Side-chain edits in a minibinder against a bacterial ATPase P

The target was a bacterial ATPase P, and the sequence used may represent a single domain of it.

Target sequence: MICIDIPGREELRIDRLALDFNGTIAADGVLAEGVAERIALLSDLVDVIVLTADTYGSASAACEGLPLRLLTFPSDSAGLSKEEIVRSLGGGVCCVGNGYNDIGMFDLAALRIAVLGEEGTCAALLGHADVLVPGPCEALDLLLRPSRLRATLRA

The site on the target comprised a strand (Arg69 to Phe73), a helical face running from Leu80 to Leu89, and the connecting loop with Pro74 and Ser77. On the other side of the strand lay a largely polar region extending from Ala53 to Glu64. The binder was a 65-residue minibinder that met this surface with two helices.

Starting binder sequence: SIDEIIELIQELLSIVFEGMRAVRRAERRGEISPEEAREARRILLEIIIMLNDMLNEFQALRRQQ

The two are predicted to dock like this:
């Protein structure tokens, strides 16, 4: 669990990290450089969950051997599926995403990080996010270096 | 075949996600209590995790061929 005291809001208690795959931590089915290393470090602190529609197994291949749980959902209902997964997890979930279909799960999360991804970022998602970062490594680094998160969100 | 097993698991996942949506509708209609809905979601999530573990195993086996 990661606990972060942020002046002006209740203490953040993060038990789980929910990562969207395509457009967030990966481009064209390939994990961004530095992401696997950070997932390994974070897995000692939180449960790492990767969310994907992955009908062809490219996310499964990319994530093989990493200390994470890959949860796939039907591609024709991605937003609702991500939302229901996060609702079922409960508690302190940090969600990381870039897309329109991340809005529902962001609204349930304790911490909501939007990534300015190579494949684009849904502008509407920014109104549902706590923080926008330029890439997936920067998103993960907010949790590994919580002073950055505190400085960004403090009142 | 391995491909047929993978397809079946994906169909099962689709059915379980439909079940999650049905639970949410029943809760919104007051047909089940919030406590009953939370328990049902917990059970359905456990099934999703199990099906995903199987899916990952068969996808890995397919890559070895």
């Amino acid at each position: 669990m990661i606990c972060i005291d942020i002046p002006g809001r209740e203490e953040l208690r993060i038990d789980r990290l929910a990562l969207d795959f395509n457009g967030t931590i990966a481009a064209d089915g390939v994990l961004a450089e530095g992401v696997a290393e950070r997932i390994a470090l974070l897995s000692d602190l939180v449960d790492v969950i990767v969310l994907t529609a992955d009908t062809y197994g490219s996310a499964s291949a990319a994530c093989e051997g990493l200390p994470l749980r890959l949860l796939t959902f039907p591609s024709d209902s991605a937003g609702l599926s991500k939302e229901e997964i996060v609702r079922s997890l409960g508690g302190g979930v940090c969600c990381v995403g870039n897309g329109y279909n991340d809005i529902g799960m962001f609204d349930l999360a304790a911490l909501r990080i939007a990534v300015l991804g190579e494949e684009g970022t849904c502008a509407a998602l920014l109104g549902h996010a706590d923080v926008l970062v330029p890439g997936p490594c920067e998103a993960l680094d907010l949790l590994l270096r919580p002073s950055r998160l505190r400085a960004t969100l403090r009142a | 075949s391995i491909d047929e097993i993978i397809e079946l698991i994906q169909e099962l996942l689709s059915i379980v996600f439909e079940g999650m949506r049905a639970v949410r509708r029943a809760e919104r209609r007051g047909e089940i209590s919030p406590e009953e809905a939370r328990e049902a979601r917990r059970i359905l999530l456990e099934i999703i995790i199990m099906l995903n573990d199987m899916l990952n195993e068969f996808q890995a086996l397919r890559r070895q061929q």

All structures and outcomes below were computed, and none rests on a binding measurement. Each step was made on, and compared with, the best design so far, termed the incumbent.

Step 1. Binder Arg21, in the first helix, was changed to Phe, and predicted affinity rose sharply. The arginine had only grazed target Ser77, Leu80 and Ser81, whereas the phenylalanine packed against all of them and against Glu84. A broad, nonpolar ring probably suited this surface better than a flexible, charged chain. The edit was carried forward.

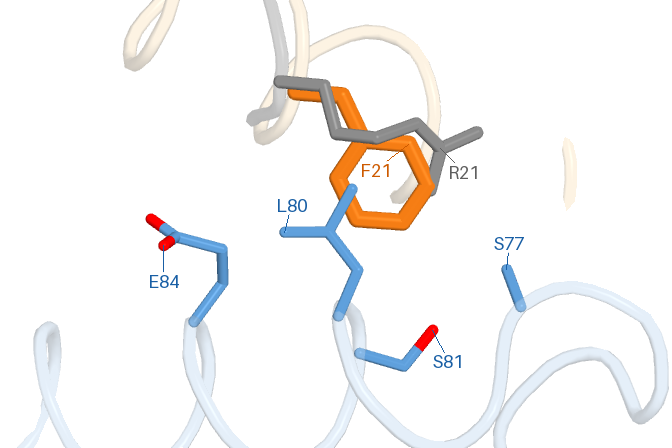
Binder Arg21 to Phe, with the old side chain in gray, the new one in orange, and target Ser77, Leu80, Ser81 and Glu84 in blue. Each close-up shows one of several predicted models, with close polar atoms joined by dashes; the text follows the consensus of the predictions, so the two can differ.

Step 2. The binder edits Phe21 to Leu, Arg41 to Ser and Asn56 to Asp together gave a much poorer predicted binder. Leu21 packed only on target Leu80. In the second helix, Ser41 gave up the arginine's packing on target Arg87 and Ser88, while Asp56 gained a hydrogen bond to target Ser60. The lost packing may have outweighed that bond, but the effects could not be separated.

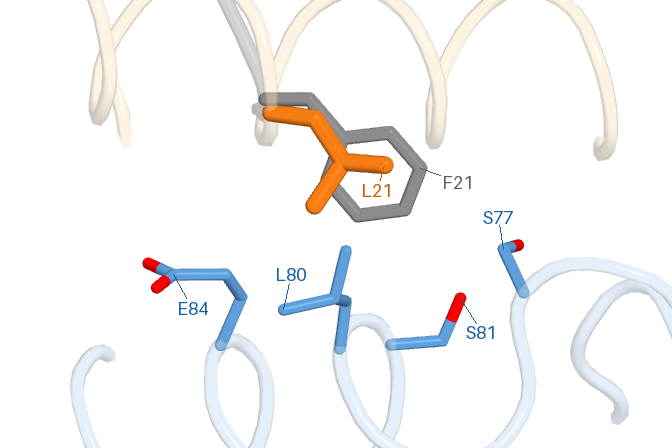
Binder Phe21 to Leu, beside target Ser77, Leu80, Ser81 and Glu84.

Step 3. With binder Arg63 changed to Phe, near the end of the second helix, predicted binding was reduced. The arginine had hydrogen-bonded to target Ser60, packed on Ala61 and formed a salt bridge with Glu64. The ring, which could supply neither polar interaction, made no lasting contact.

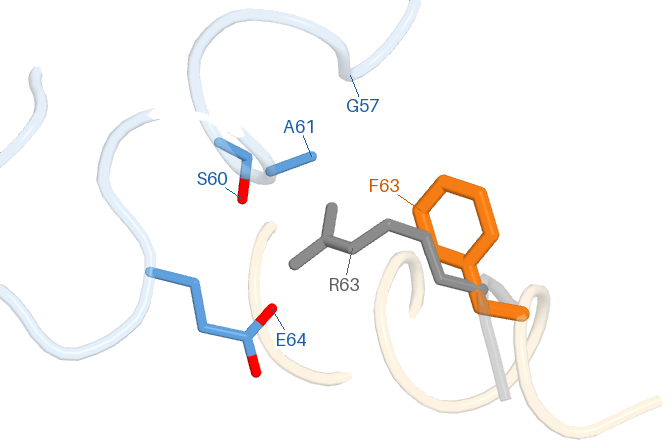
Binder Arg63 to Phe, near target Gly57, Ser60, Ala61 and Glu64.

Step 4. A design combining Arg41 to Glu, Leu45 to Ser and Asn56 to Gln scored far below the incumbent. Binder Glu41 lost the packing on target Arg87 and Ser88 and placed a negative charge near Glu84. Ser45 scarcely reached target Ser88, where leucine had packed on both Ser88 and Leu89. Gln56 gained packing and a backbone hydrogen bond at target Leu70. Charge repulsion and lost nonpolar contact were both plausible causes.

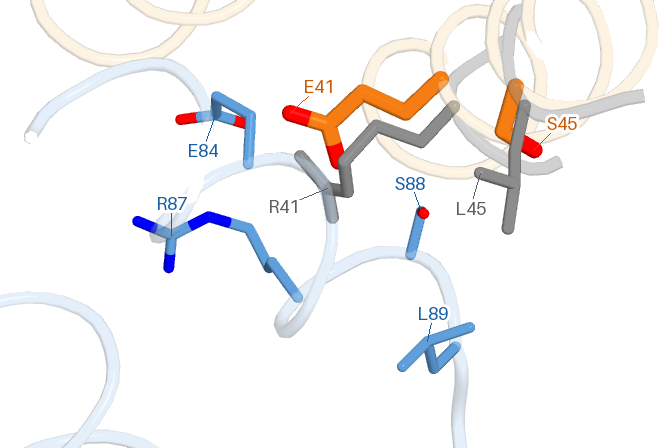
Binder Arg41 to Glu and Leu45 to Ser, with target Glu84, Arg87, Ser88 and Leu89.

Step 5. Changing binder Ser14 to Ala left predicted binding essentially unchanged. Both small side chains only brushed target Pro74 from the first helix, suggesting that the hydroxyl contributed little. The incumbent was retained.

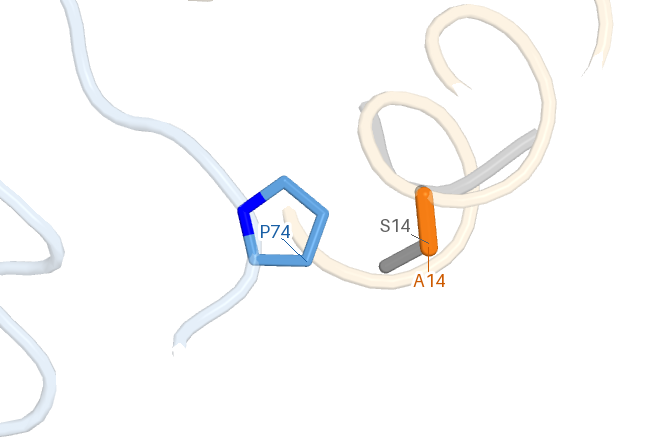
Binder Ser14 to Ala, next to target Pro74.

Step 6. The edit of binder Arg63 to Tyr lowered predicted affinity. Although tyrosine can donate a hydrogen bond, it held no steady contact with the target, and the links to Ser60, Ala61 and Glu64 disappeared. A hydroxyl on a rigid ring appeared to be no substitute for the long, charged arginine.

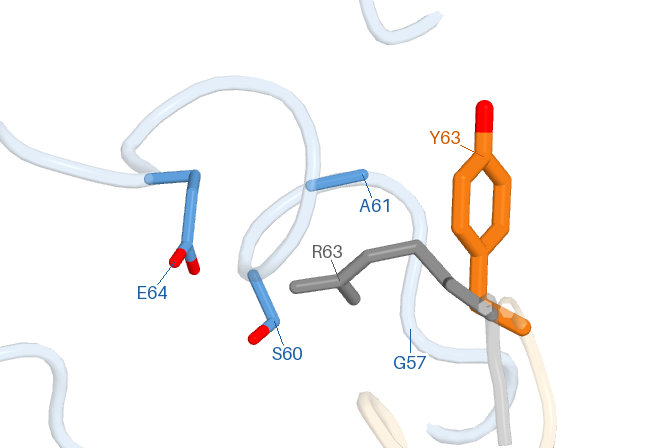
Binder Arg63 to Tyr, near target Gly57, Ser60, Ala61 and Glu64.

Step 7. Binder Leu45 was changed to Phe, and predicted binding was improved. The ring kept the leucine's contacts with target Ser88 and Leu89 and also reached Leu71 and Ile85. Nearby, binder Ile49 gained packing on target Leu71. The larger side chain probably covered the hydrophobic patch between the target's strand and helix more fully. This design, with Phe21 and Phe45, became the incumbent.

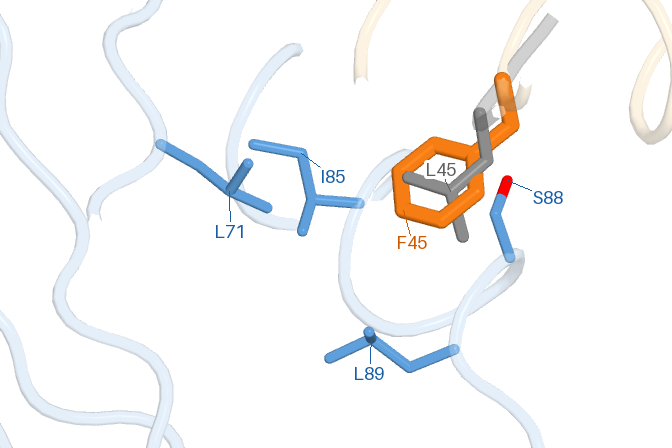
Binder Leu45 to Phe, with target Leu71, Ile85, Ser88 and Leu89.

Step 8. With Arg63 changed to Glu, the design was predicted to bind worse. The binder's glutamate made no persistent contact, losing the arginine's hold on target Ser60, Ala61 and Glu64. An acidic group was presumably a poor match for the similarly charged Glu64.

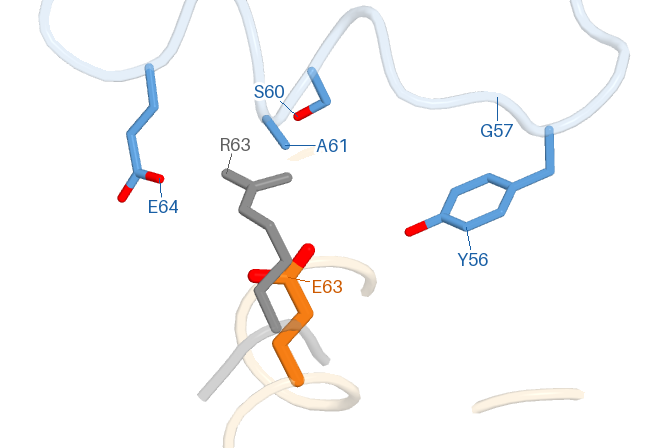
Binder Arg63 to Glu, near target Tyr56, Gly57, Ser60, Ala61 and Glu64.

Step 9. Binder Ser14 to Arg scored about level with the incumbent. The longer chain packed on target Pro74, yet this contact brought no clear predicted benefit, and the edit was not kept. Taken with the alanine result, this suggested a tolerant position.

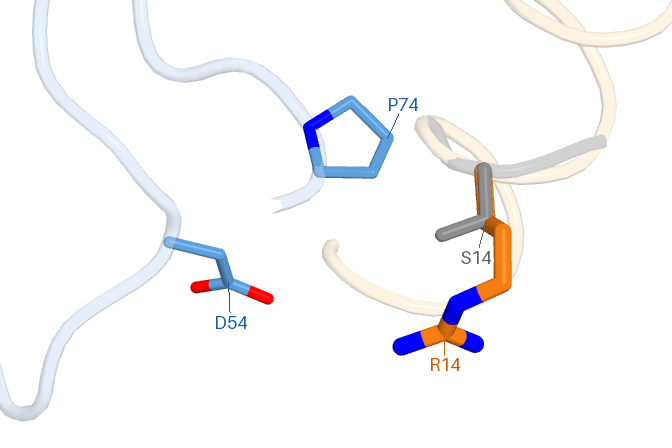
Binder Ser14 to Arg, with target Asp54 and Pro74.

Step 10. When Phe17 to Tyr, Phe45 to Ile and Arg63 to Tyr were combined, predicted affinity fell steeply. Binder Tyr17, in the first helix, preserved the packing on target Phe73, Pro74, Ser81 and Ile85 and added a hydrogen bond to the Thr72 backbone. Ile45 no longer reached target Leu71 or Leu89, and Tyr63 only skimmed Ala61. Tyr63 had been unfavorable alone and the smaller residue at 45 may have added to the loss, so the effect of Tyr17 remained unknown.

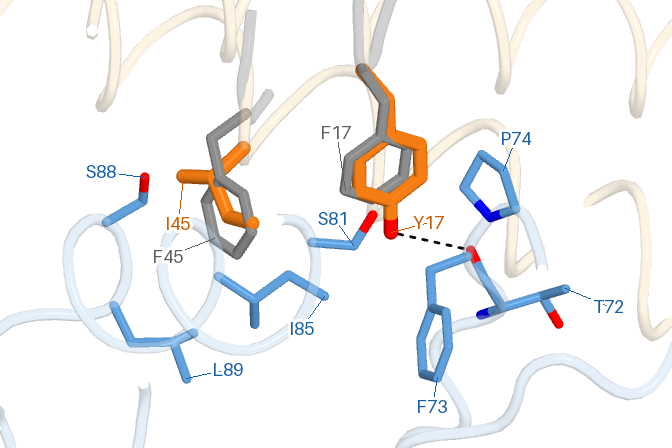
Binder Phe17 to Tyr and Phe45 to Ile, with target Thr72, Phe73, Pro74, Ser81, Ile85, Ser88 and Leu89.

Step 11. Three edits in the first helix, Gln10 to Arg, Phe17 to Leu and Met20 to Arg, produced a design that scored far below the incumbent. Previously, binder Gln10 had hydrogen-bonded to the backbone of target Thr55, Phe17 had lain against Phe73 and its neighbors, and Met20 had packed on Glu84. The edited binder could not be placed reliably on the target, so no new contacts were available to explain the result.

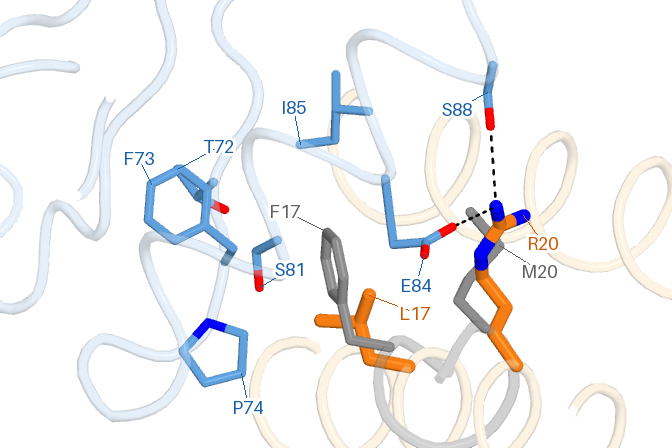
Binder Phe17 to Leu and Met20 to Arg, with target Thr72, Phe73, Pro74, Ser81, Glu84, Ile85 and Ser88.

Step 12. Binder Phe17 to Leu, made alone, gave a poorer predicted binder. Leucine still packed on target Phe73 but lost Pro74, Ser81 and Ile85, so hydrophobicity without the breadth of a ring seemed insufficient. The decline was smaller than in step 11, implying that the other edits there had also contributed.

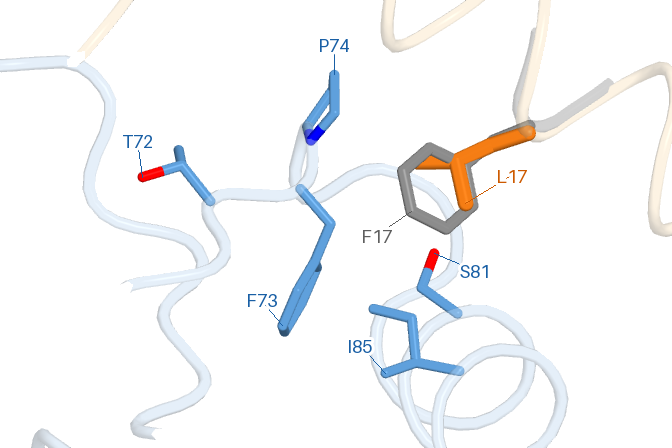
Binder Phe17 to Leu, with target Thr72, Phe73, Pro74, Ser81 and Ile85.

Step 13. After binder Arg63 was changed to Lys, predicted binding was reduced. Lysine kept the salt bridge with target Glu64 but lost the hydrogen bond to Ser60 and the packing on Ser60 and Ala61. Positive charge alone therefore appeared inadequate. Arginine's wide guanidinium group probably mattered because it could engage Ser60 and Glu64 together.

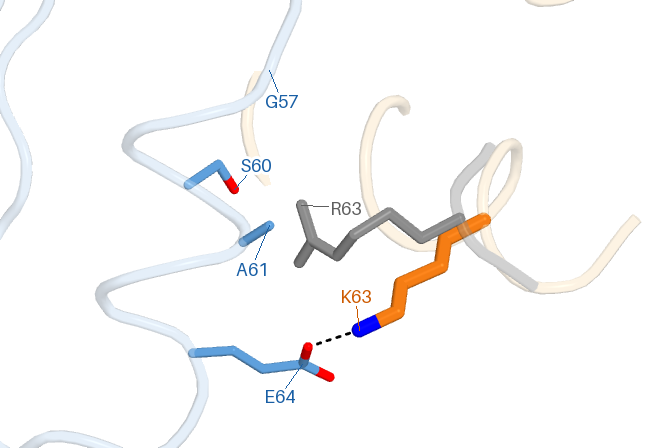
Binder Arg63 to Lys, near target Gly57, Ser60, Ala61 and Glu64.

Step 14. The design carrying Asn52 to Gln, Leu55 to Tyr and Arg63 to Met, all in the second helix, was predicted to bind much worse. Binder Gln52 added packing and a hydrogen bond at target Thr72, and Tyr55 gained a hydrogen bond to target Asp54. Met63 packed on target Ser60, Ala61 and Glu64 but made neither of the arginine's polar interactions. That loss fitted the other results at 63, although it could not be assigned the whole decline.

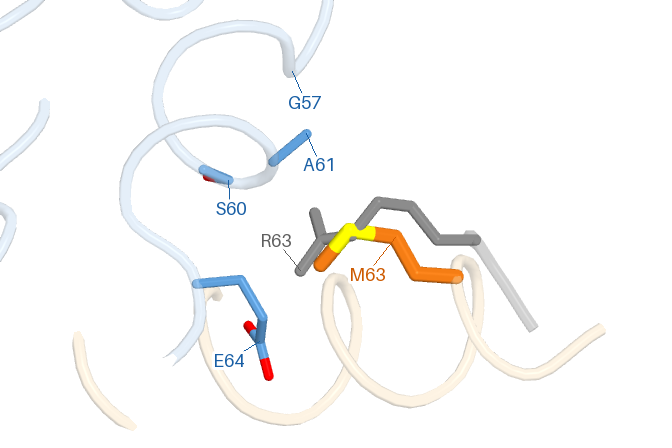
Binder Arg63 to Met, near target Gly57, Ser60, Ala61 and Glu64.

Step 15. Changing binder Phe21 to Ala caused a large fall in predicted affinity. The methyl group made no stable contact, abandoning the packing on target Ser77, Leu80, Ser81 and Glu84. This suggested that the gain in step 1 had come from the ring itself and not merely from removal of the arginine.

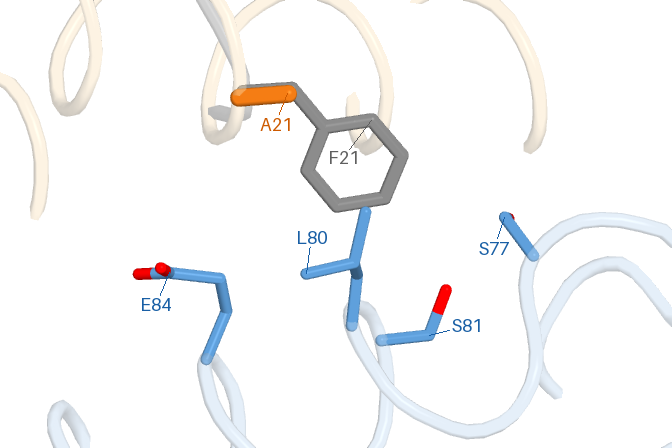
Binder Phe21 to Ala, beside target Ser77, Leu80, Ser81 and Glu84.

Step 16. The combination of Gln10 to His, Asn52 to Ser and Gln59 to Tyr scored above the incumbent. Binder Gln59, in the second helix, had packed only on target Ser60. Tyr59 lay against Asp54, Tyr56, Gly57 and Ser60 and hydrogen-bonded to the backbone of Asp54 and Thr55. Ser52 preserved the packing on target Leu71 and the bond to the Thr72 backbone, whereas His10 lost the bond to Thr55 and made only glancing contact. Binder Arg24 also lost its salt bridges with target Glu83 and Glu84. Tyr59 was the most plausible source of the gain, but it was not tested alone. All three edits were kept.

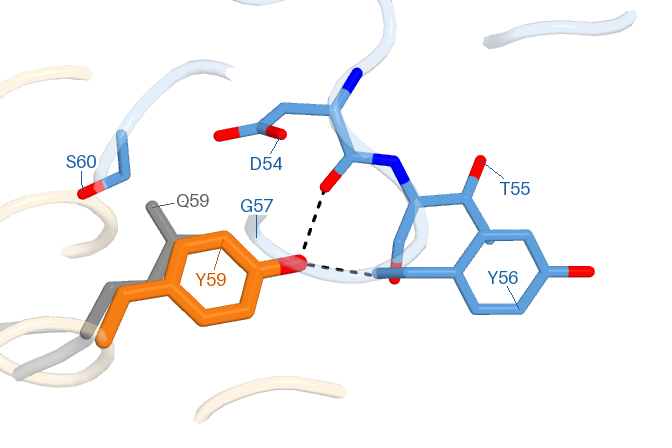
Binder Gln59 to Tyr, with target Asp54, Thr55, Tyr56, Gly57 and Ser60.

The design from step 16 was the best overall. It differed from the start by His10, Phe21, Phe45, Ser52 and Tyr59, had a confidently modelled interface, and was predicted to bind far better.

Final binder sequence: SIDEIIELIHELLSIVFEGMFAVRRAERRGEISPEEAREARRILFEIIIMLSDMLNEFYALRRQQ

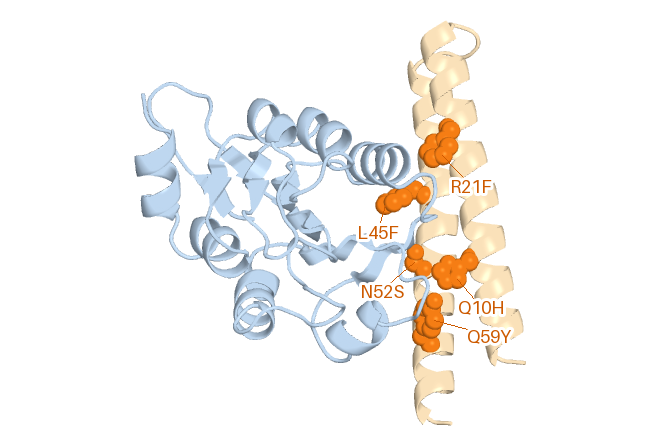
The final complex, with the target in pale blue, the binder in pale orange, and side chains that differ from the start as orange spheres.

For this target, the predictions favored broad aromatic side chains at three binder positions: Phe17 against target Phe73, Pro74, Ser81 and Ile85; Phe21 against Ser77, Leu80, Ser81 and Glu84; and Phe45 against Leu71, Ile85, Ser88 and Leu89. At the polar end of the site they favored Arg63, bridging target Ser60 and Glu64, and more tentatively Tyr59 along the Asp54 to Gly57 loop. Binder position 14 tolerated both small and long side chains. The changes to avoid, by prediction, were smaller residues at 17, 21 or 45 and aromatic, acidic or even lysine replacements at 63. Designs that gained hydrogen bonds elsewhere while giving up these contacts still scored below the incumbent.